Client: The target is a RelE/StbE family mRNA interferase toxin from a Paracoccaceae type II toxin-antitoxin system: MPSARPDWTDEARQDLAAIIAYIAADNPAAADAFLDRIIDRTDSLPHHPHAFRKGRLPGTREMVLHPHYILVYAPRADGILILRLLHSARNWP

The starting antibody Fv is: VH: EVQLVQSGAEVKKPGESLKISCKGSGYDVTKHFIGWVRQMPGKGLEWMGFIFLAVGLINYAPSFQGQVTISADKSISTAYLQWSSLKASDTAMYYCARFRFPLSDNGNYSWGQGTLVTVSS VL: DIQMTQSPSSLSASVGDRVTITCRASQSINSFLAWYQQKPGKAPKLLIYAASNLQSGVPSRFSGSGSGTDFTLTISSLQPEDFATYYCQQASALNSTFGQGTKVEIK

The two are predicted to dock like this:
Amino acid sequence: MPSARPDWTDEARQDLAAIIAYIAADNPAAADAFLDRIIDRTDSLPHHPHAFRKGRLPGTREMVLHPHYILVYAPRADGILILRLLHSARNWP
Amino acid sequence: EVQLVQSGAEVKKPGESLKISCKGSGYDVTKHFIGWVRQMPGKGLEWMGFIFLAVGLINYAPSFQGQVTISADKSISTAYLQWSSLKASDTAMYYCARFRFPLSDNGNYSWGQGTLVTVSS
Amino acid sequence: DIQMTQSPSSLSASVGDRVTITCRASQSINSFLAWYQQKPGKAPKLLIYAASNLQSGVPSRFSGSGSGTDFTLTISSLQPEDFATYYCQQASALNSTFGQGTKVEIK
């Protein structure tokens, strides 16, 4: 049973808002589907916190959500912290 | 079926703070948006913004950015609308509404009963 | 920001008349438009979603049409209980918007 849904940093929330707004401007149905995918994929992280590849920063992991979008997260003793949601061509850090 | 129950009517003075609530039941609010809508006396419906409870994602309509605070406590399925300092022009009916984005989802639209906020000297 | 322009702002009609209310969006919103009926002192009631789909429990005299920028709500035979204000809403973008409303008065 899942103990808790992942927490999101303020930066990750803003990343999500920007991406959803971008997608919704041209294709609202795709924005809706992307939200569903994000929630479903992030709900699975507490069950498999180390399932995805190591991130570019120590202590982080990266999950590919879509060919152009990567979720950066940190497994922690108290659960999952979502740090960023990035377009895959974006320079980060 | 799906219910959104809002906190009761408020009578306030200018400069006072206020936090009104919208509690959802009968559904999983985590995959839906809770939006806030203002209706000033005798006027139309105005979109204020929303919160997506699963993530805590908040978006404000431009004219309401910095004027109100939208928040939530997802452990009790409740969204909030808050003013730090009320003005007389905040006198209005405030509705919360559950919806899916985009407006294509069968029957997942629900409205709270409204909270009348009156701000007068 | 997507502007929604409703017309007319008000109208008077007789029982049995066909009533048409229009909404125009400032840019394409595909079919992501809802129509609401609001009676005094009540929360809005959803009539039509996704431009043309009739909400469960709404009488079949109500219909919606359009896509892109031009949308229409039609009441095929106006009834006394249809005295109300009608609103369109777009939610194709995160910043949703309502039309200004159309007040329908029964003669």
């Amino acid at each position: 049973m899942p103990s808790a849904r992942p927490d999101w940093t303020d930066e990750a929330r803003q990343d999500l808002a920007a991406i959803i707004a971008y997608i919704a401007a041209d294709n609202p149905a795709a924005a809706d589907a992307f939200l569903d995918r994000i929630i479903d994929r992030t709900d699975s992280l507490p069950h498999h916190p180390h399932a995805f590849r190591k991130g570019r920063l120590p202590g982080t992991r990266e999950m590919v959500l879509h060919p152009h979008y990567i979720l950066v997260y940190a497994p922690r003793a108290d659960g999952i912290l979502i740090l960023r949601l990035l377009h895959s061509a974006r320079n980060w850090p | 079926e799906v219910q959104l129950v809002q906190s009761g009517a408020e009578v306030k003075k200018p400069g006072e703070s206020l936090k009104i609530s919208c509690k959802g039941s009968g559904y999983d609010v985590t995959k839906h948006f809770i939006g806030w809508v203002r209706q000033m006396p005798g006027k139309g419906l105005e979109w204020m913004g929303f919160i997506f409870l699963a993530v805590g994602l908040i978006n404000y309509a431009p004219s309401f950015q910095g004027q109100v605070t939208i928040s939530a406590d997802k452990s009790i399925s409740t969204a909030y609308l808050q003013w730090s300092s009320l003005k007389a022009s905040d006198t209005a009916m405030y509705y919360c509404a559950r919806f899916r984005f985009p407006l294509s989802d069968n029957g997942n639209y629900s409205w709270g009963q409204g909270t009348l906020v009156t701000v007068s000297s | 920001d997507i502007q929604m322009t409703q017309s007319p702002s008000s109208l008077s009609a007789s029982v049995g008349d066909r009533v048409t209310i229009t909404c125009r969006a400032s840019q394409s919103i595909n079919s992501f438009l809802a129509w609401y009926q609001q009676k005094p002192g009540k929360a809005p009631k959803l009539l039509i979603y996704a431009a043309s789909n009739l909400q469960s429990g709404v009488p079949s005299r109500f219909s919606g049409s359009g896509s892109g920028t031009d949308f229409t709500l039609t009441i095929s035979s106006l009834q006394p209980e249809d005295f109300a204000t009608y609103y369109c809403q777009q939610a194709s973008a995160l910043n949703s918007t309502f039309g200004q409303g159309t007040k329908v008065e029964i003669k």

Where do they meet?

Consultant: On a mostly helical target surface, where hydrophobic Leu16, Ile20, Pro28, Leu35 and Ile39 lie alongside acidic Asp32, Asp36 and Asp40 and basic Arg5 and Arg13. Numbering is sequential along each chain, not by an antibody scheme. Structures and outcomes alike are computed, not measured. Each mutant is compared with the incumbent, the best design so far.

Client: What does heavy P102L with light S92Q do?

Consultant: Heavy Pro102 rests against target Pro28, Ala29 and Asp32, and light Ser92 also meets Pro28. The mutant is a poorer predicted binder. It has no reliable placement; the longer side chains may crowd this patch, but neither can be blamed alone.

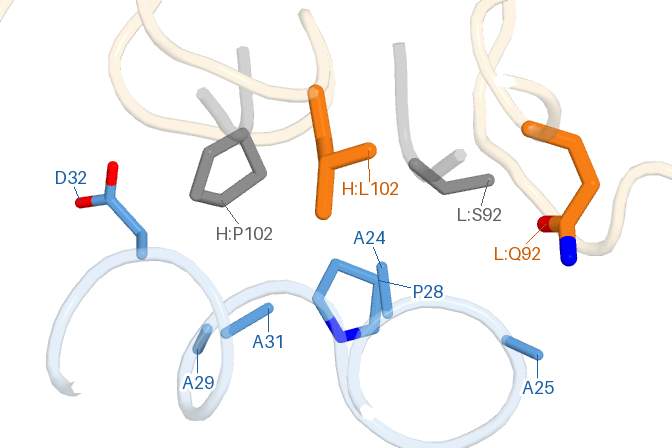
Heavy P102L and light S92Q near target Pro28, Ala29 and Asp32, with old side chains gray, new ones orange and target residues blue. Dashes in these pictures mark polar contacts in a single prediction; the text follows the consensus of the predictions, so the two can differ.

Client: And heavy G56D?

Consultant: Heavy Gly56 only grazes target Arg13. Predicted affinity is far lower, with no dependable bound structure. Aspartate might seem a natural partner for arginine, and the contacts don't explain the loss.

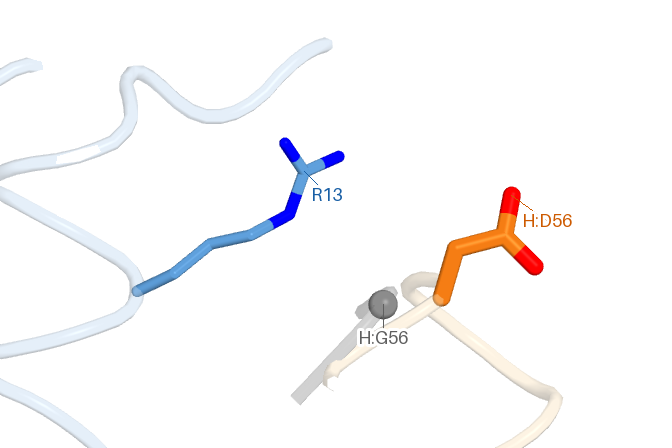
Heavy G56D beside target Arg13.

Client: What about heavy T30S?

Consultant: Heavy Thr30 lies against target Arg5 and hydrogen-bonds to it. Predicted binding is about the same, so the starting design stays. Serine hardly reaches Arg5, which suggests that bond contributes little.

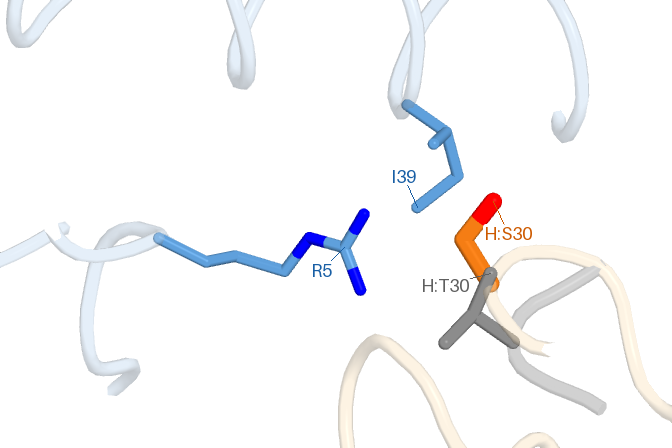
Heavy T30S with target Arg5 and Ile39.

Client: How does heavy K31R fare?

Consultant: Heavy Lys31 makes glancing contact with target Asp36 and Ile39. The mutation is predicted to boost binding and enters the incumbent. Arginine forms salt bridges with target Asp36 and Asp40 and leans on Ile39. Its broad guanidinium group probably spans the acids better than lysine's amine, outweighing the like charge of nearby target Arg5.

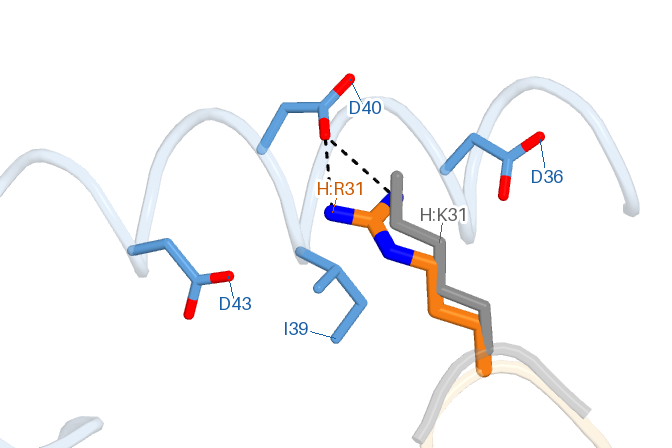
Heavy K31R among target Asp36, Ile39, Asp40 and Asp43.

Client: What happens with heavy G56N?

Consultant: The glycine still just brushes target Arg13. This mutant is expected to be a weaker binder. Asparagine touches Arg13 just as faintly, so the contacts offer no reason.

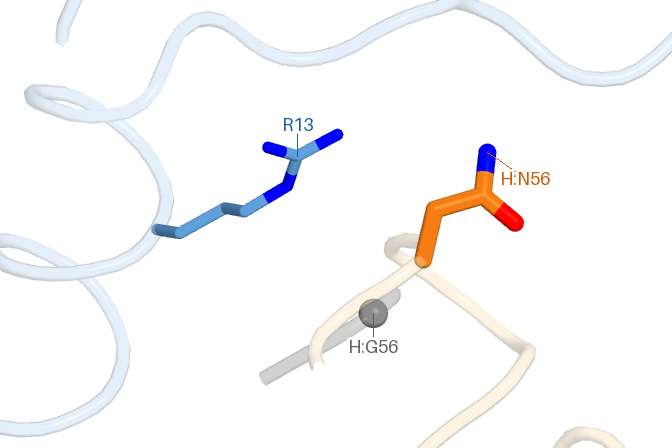
Heavy G56N next to target Arg13.

Client: And heavy P102D with light F32H?

Consultant: In the incumbent, heavy Pro102 has no stable contact, while light Phe32 sits against target Pro28. Predicted affinity is higher, and both mutations are kept. Heavy Asp102 meets target Pro28 and Ala29 and makes a backbone hydrogen bond to Asp32, despite their like charges. Light His32 retains the Pro28 contact. Heavy Arg100 and Phe101 gain contacts with target Asp32, though heavy Arg31 loses its bridge to Asp36. The heavy CDR3 loop may be seating better, but the credit belongs to the pair.

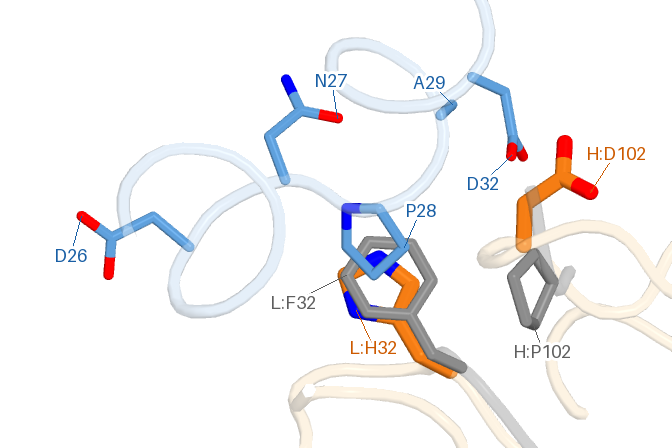
Heavy P102D and light F32H near target Pro28, Ala29 and Asp32, with the old binder laid onto the new pose.

Client: What about heavy G56E with light A91F?

Consultant: Heavy Gly56 skims target Arg13, and light Ala91 has no consistent partner. Predicted binding hardly moves, so neither is adopted. Glutamate only skims Arg13 too, and phenylalanine finds no lasting contact, although heavy Arg31 regains its bridge to target Asp36.

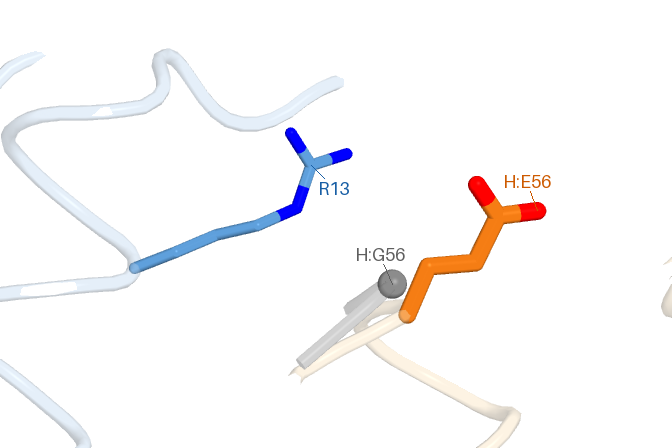
Heavy G56E beside target Arg13.

Client: How about heavy T30V/F101L with light A91Y?

Consultant: Heavy Thr30 hydrogen-bonds to target Arg5, heavy Phe101 spreads over target Ile20, Ala24, Pro28, Ala31, Asp32 and Leu35, and light Ala91 remains unengaged. The mutant is a better predicted binder and becomes the incumbent. Heavy Val30 rests on Arg5, heavy Leu101 keeps only the packing and backbone hydrogen bond with Asp32, and light Tyr91 grazes Pro28. Heavy Arg31 recovers its bridge to target Asp36, and heavy Asp102 no longer holds its charge near Asp32. Better charge placement may offset the lost packing, but no single mutation can claim the gain.

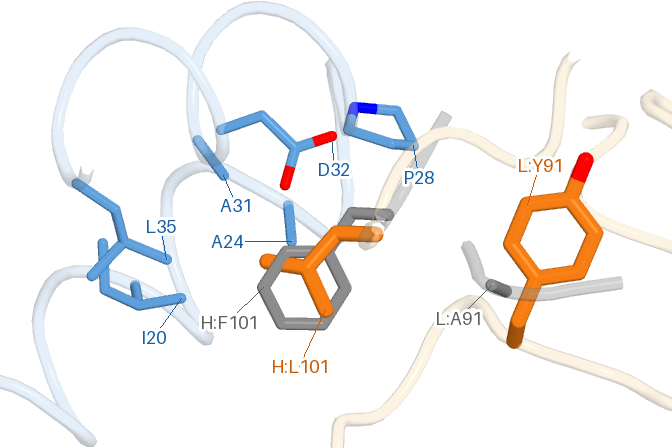
Heavy F101L and light A91Y with target Ile20, Pro28, Asp32 and Leu35.

Client: What does heavy V30M/A54T/D102S do?

Consultant: Heavy Val30 touches target Arg5, heavy Ala54 touches Ile39, and heavy Asp102 meets Pro28, Ala29 and Asp32. Predicted affinity is essentially unchanged, and the incumbent stands. The replacements preserve those contacts. Serine adds a hydrogen bond to Asp32 while heavy Leu101 stops packing there, possibly an even trade.

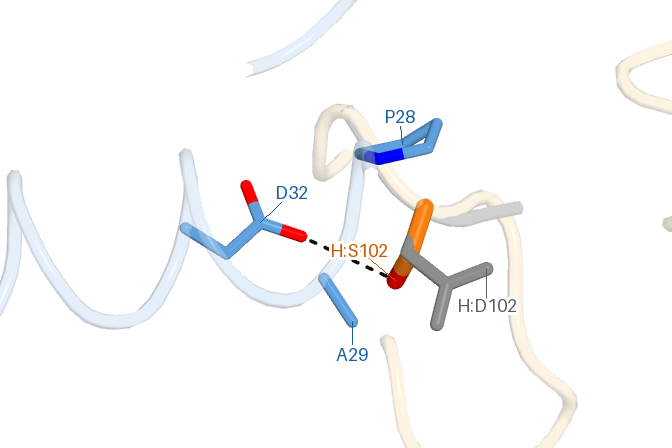
Heavy D102S near target Pro28, Ala29 and Asp32.

Client: And heavy V30T/D102A?

Consultant: The valine lies on target Arg5; the aspartate lies on target Pro28 and Ala29, with a backbone hydrogen bond to Asp32. Expected binding is similar, so nothing carries forward. Threonine hydrogen-bonds to Arg5, and alanine reproduces the aspartate's contacts, suggesting that heavy 102 needs no carboxylate.

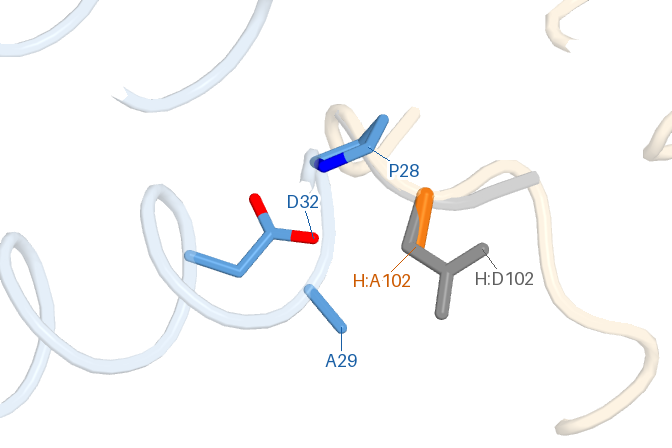
Heavy D102A with target Pro28, Ala29 and Asp32.

Client: What about heavy D102F?

Consultant: It replaces the same aspartate beside target Pro28 and Ala29, and is predicted to diminish binding. Phenylalanine covers target Ala24, Pro28, Ala31 and Asp32. Some salt bridges appear elsewhere, but heavy Arg31 loses its bonds to target Asp36, and heavy Gly56 its backbone hydrogen bond to Arg13. The ring may gain local packing by displacing the rest of the interface.

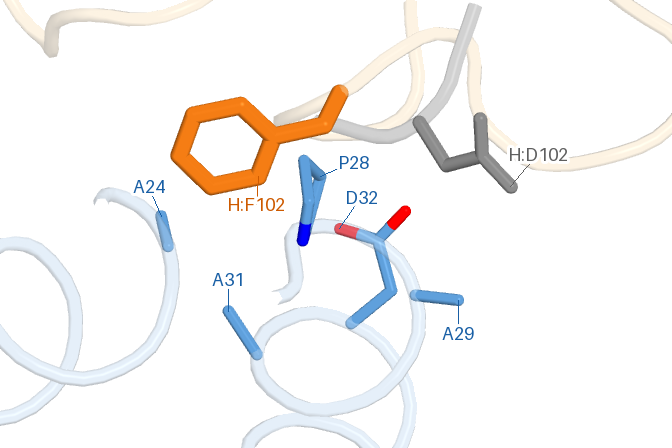
Heavy D102F among target Ala24, Pro28, Ala31 and Asp32.

Client: How does light N30K fare?

Consultant: Light Asn30 hydrogen-bonds to the backbone of target Ala25. Predicted affinity stays level, and asparagine remains. Lysine forms a salt bridge with target Asp26 instead, apparently a contact of similar worth.

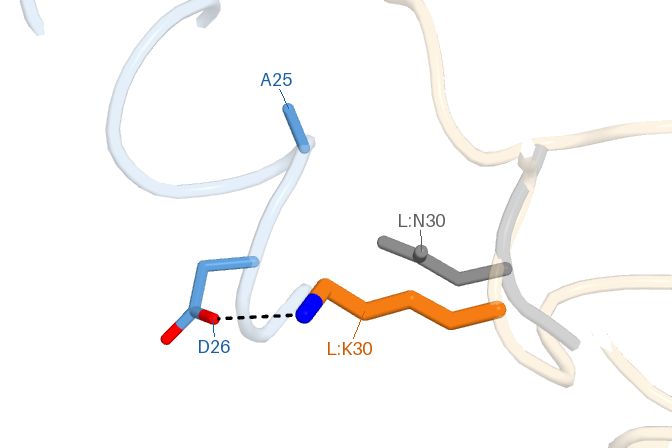
Light N30K beside target Ala25 and Asp26.

Client: And heavy V30T/G56N?

Consultant: Heavy Val30 contacts target Arg5, and heavy Gly56 has its backbone hydrogen bond to target Arg13. The mutant is a comparable predicted binder and isn't kept. Threonine grazes target Ile39, asparagine grazes Arg13, and heavy Val55 leaves target Leu16. Why these losses cost so little is unclear.

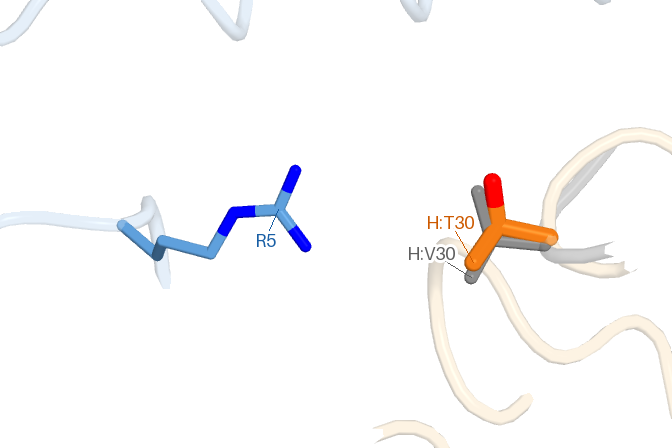
Heavy V30T near target Arg5.

Client: What happens with heavy H32Y?

Consultant: Heavy His32 has no persistent target contact. Modelled binding is much the same, leaving the incumbent in place. Tyrosine finds no partner either, which probably explains the indifference.

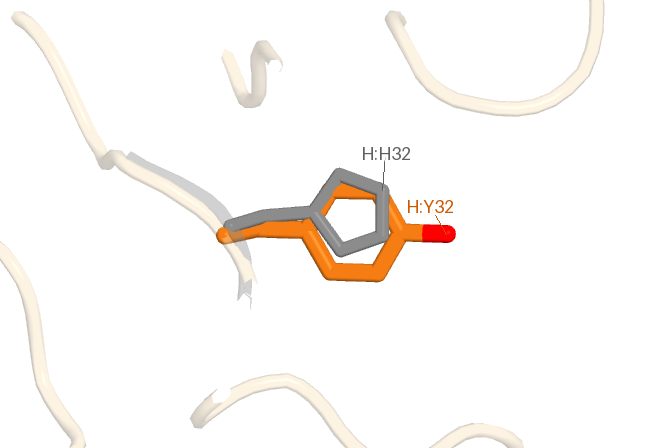
Heavy H32Y, with no target residue close enough to draw.

Client: What about heavy R31H with light N30W?

Consultant: Heavy Arg31 bridges target Asp36 and Asp40 and lies against Ile39; light Asn30 bonds to the backbone of target Ala25. This is expected to be a far weaker binder. The antibody shifts, neither new residue holds a contact, and heavy Phe52 and Ala54 come off Ile39. Histidine, shorter and mostly neutral, probably cannot replace those salt bridges, though the bulky tryptophan may contribute.

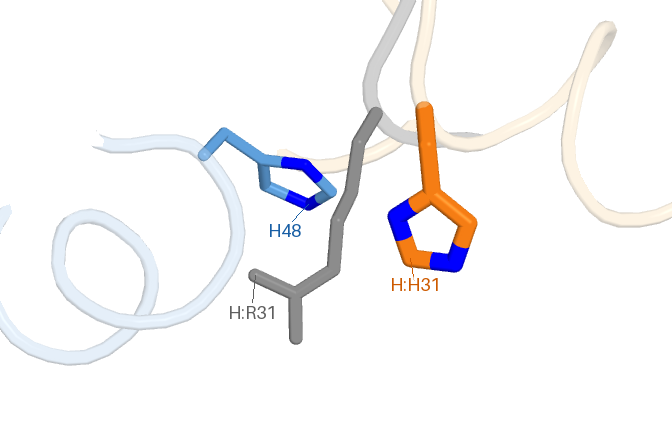
Heavy R31H with target His48, the old binder laid onto the new pose.

Client: And heavy V30T alone?

Consultant: Valine rests on target Arg5. Predicted affinity is about equal, so valine stays. Threonine restores the hydrogen bond to Arg5. This suggests that the earlier gain from heavy T30V/F101L with light A91Y owes little to the valine.

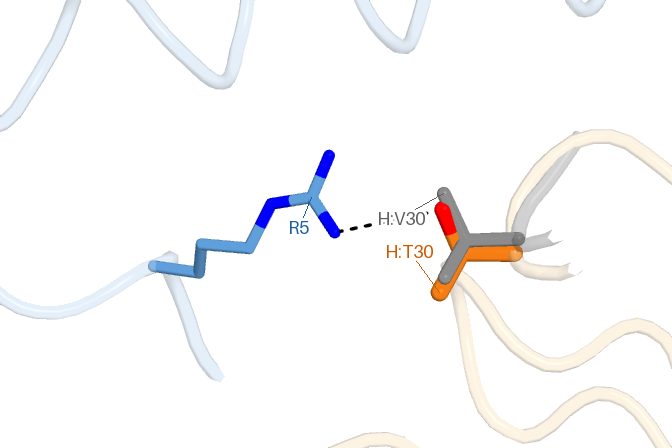
Heavy V30T beside target Arg5.

Client: What does heavy G56N do on this incumbent?

Consultant: Glycine makes the backbone hydrogen bond to target Arg13. There is no appreciable change in predicted binding, and glycine is retained. Asparagine preserves that bond, which needs no particular side chain. Since the same mutation lowers predicted affinity in an earlier incumbent, tolerance here seems to depend on the surrounding design.

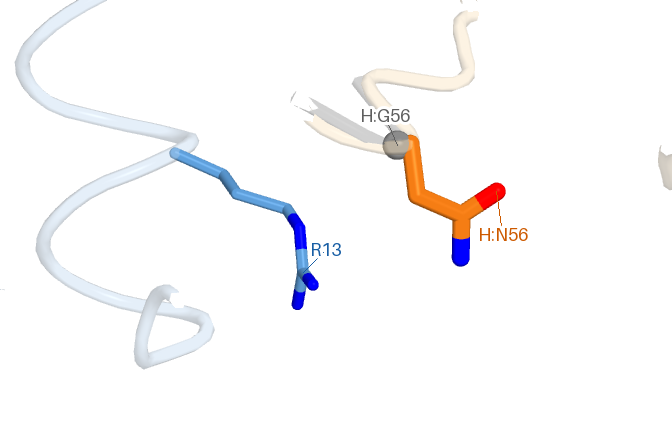
Heavy G56N with target Arg13.

Client: How about heavy L57D?

Consultant: Heavy Leu57 nestles against target Arg13 and Ala17. The mutant is a much poorer predicted binder, with no trustworthy placement. This spot likely needs nonpolar packing, which a short, charged side chain cannot supply even beside an arginine.

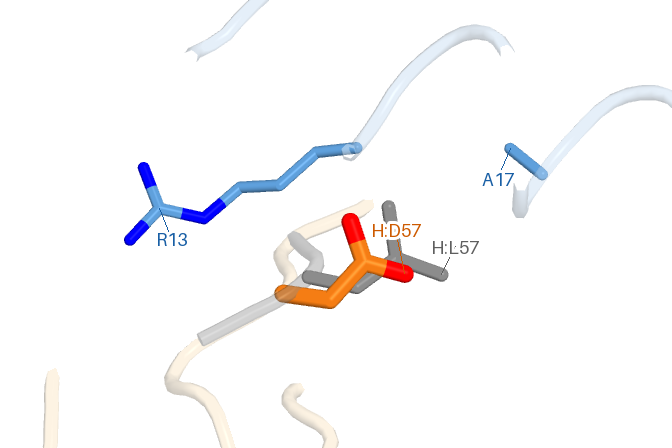
Heavy L57D near target Arg13 and Ala17, with the mutant laid onto the earlier design's pose.

Client: Which design comes out best?

Consultant: The one carrying heavy T30V/K31R/F101L/P102D and light F32H/A91Y. Its predicted affinity is far higher than the starting design's, and its interface is confidently modelled. Its sequence is: VH: EVQLVQSGAEVKKPGESLKISCKGSGYDVVRHFIGWVRQMPGKGLEWMGFIFLAVGLINYAPSFQGQVTISADKSISTAYLQWSSLKASDTAMYYCARFRLDLSDNGNYSWGQGTLVTVSS VL: DIQMTQSPSSLSASVGDRVTITCRASQSINSHLAWYQQKPGKAPKLLIYAASNLQSGVPSRFSGSGSGTDFTLTISSLQPEDFATYYCQQYSALNSTFGQGTKVEIK

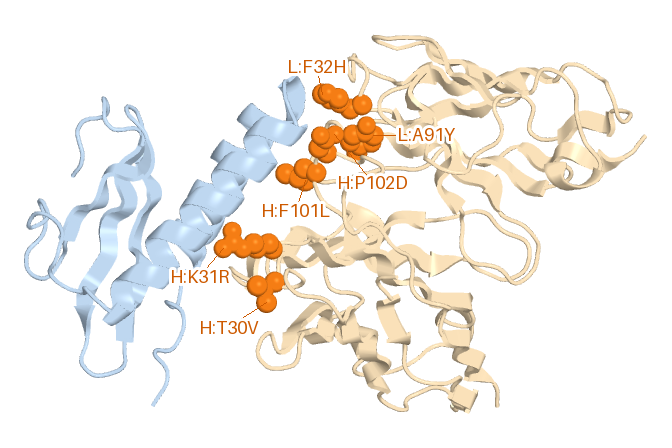
The whole final complex, target pale blue and binder pale orange, with side chains that differ from the start as orange spheres.

Client: So what does this target want from a binder?

Consultant: The predictions favor arginine at heavy 31, reaching target Asp36 and Asp40, the only gain traced to a single mutation. They also favor a nonpolar side chain such as leucine at heavy 57, against target Arg13 and Ala17.

Further hydrophobic contacts, untested by mutation, come from heavy Phe33 and Phe52 around target Leu35 and Ile39, heavy Val55 on target Trp8 and Leu16, and light Leu94 on target Ile20 and Ala21. Heavy Arg100 bridges target Asp36, heavy 101 and 102 make backbone hydrogen bonds to target Asp32, and light Asn30 and His32 bond to the backbone of target Ala25. A small side chain suits heavy 102, whether aspartate, serine or alanine, while heavy 30 is permissive.

The predictions argue against bulk at heavy 102, aspartate at heavy 57, and heavy His31 paired with light Trp30. Glycine is the safest choice at heavy 56, and simply placing an acid near target Arg13 brings no predicted benefit.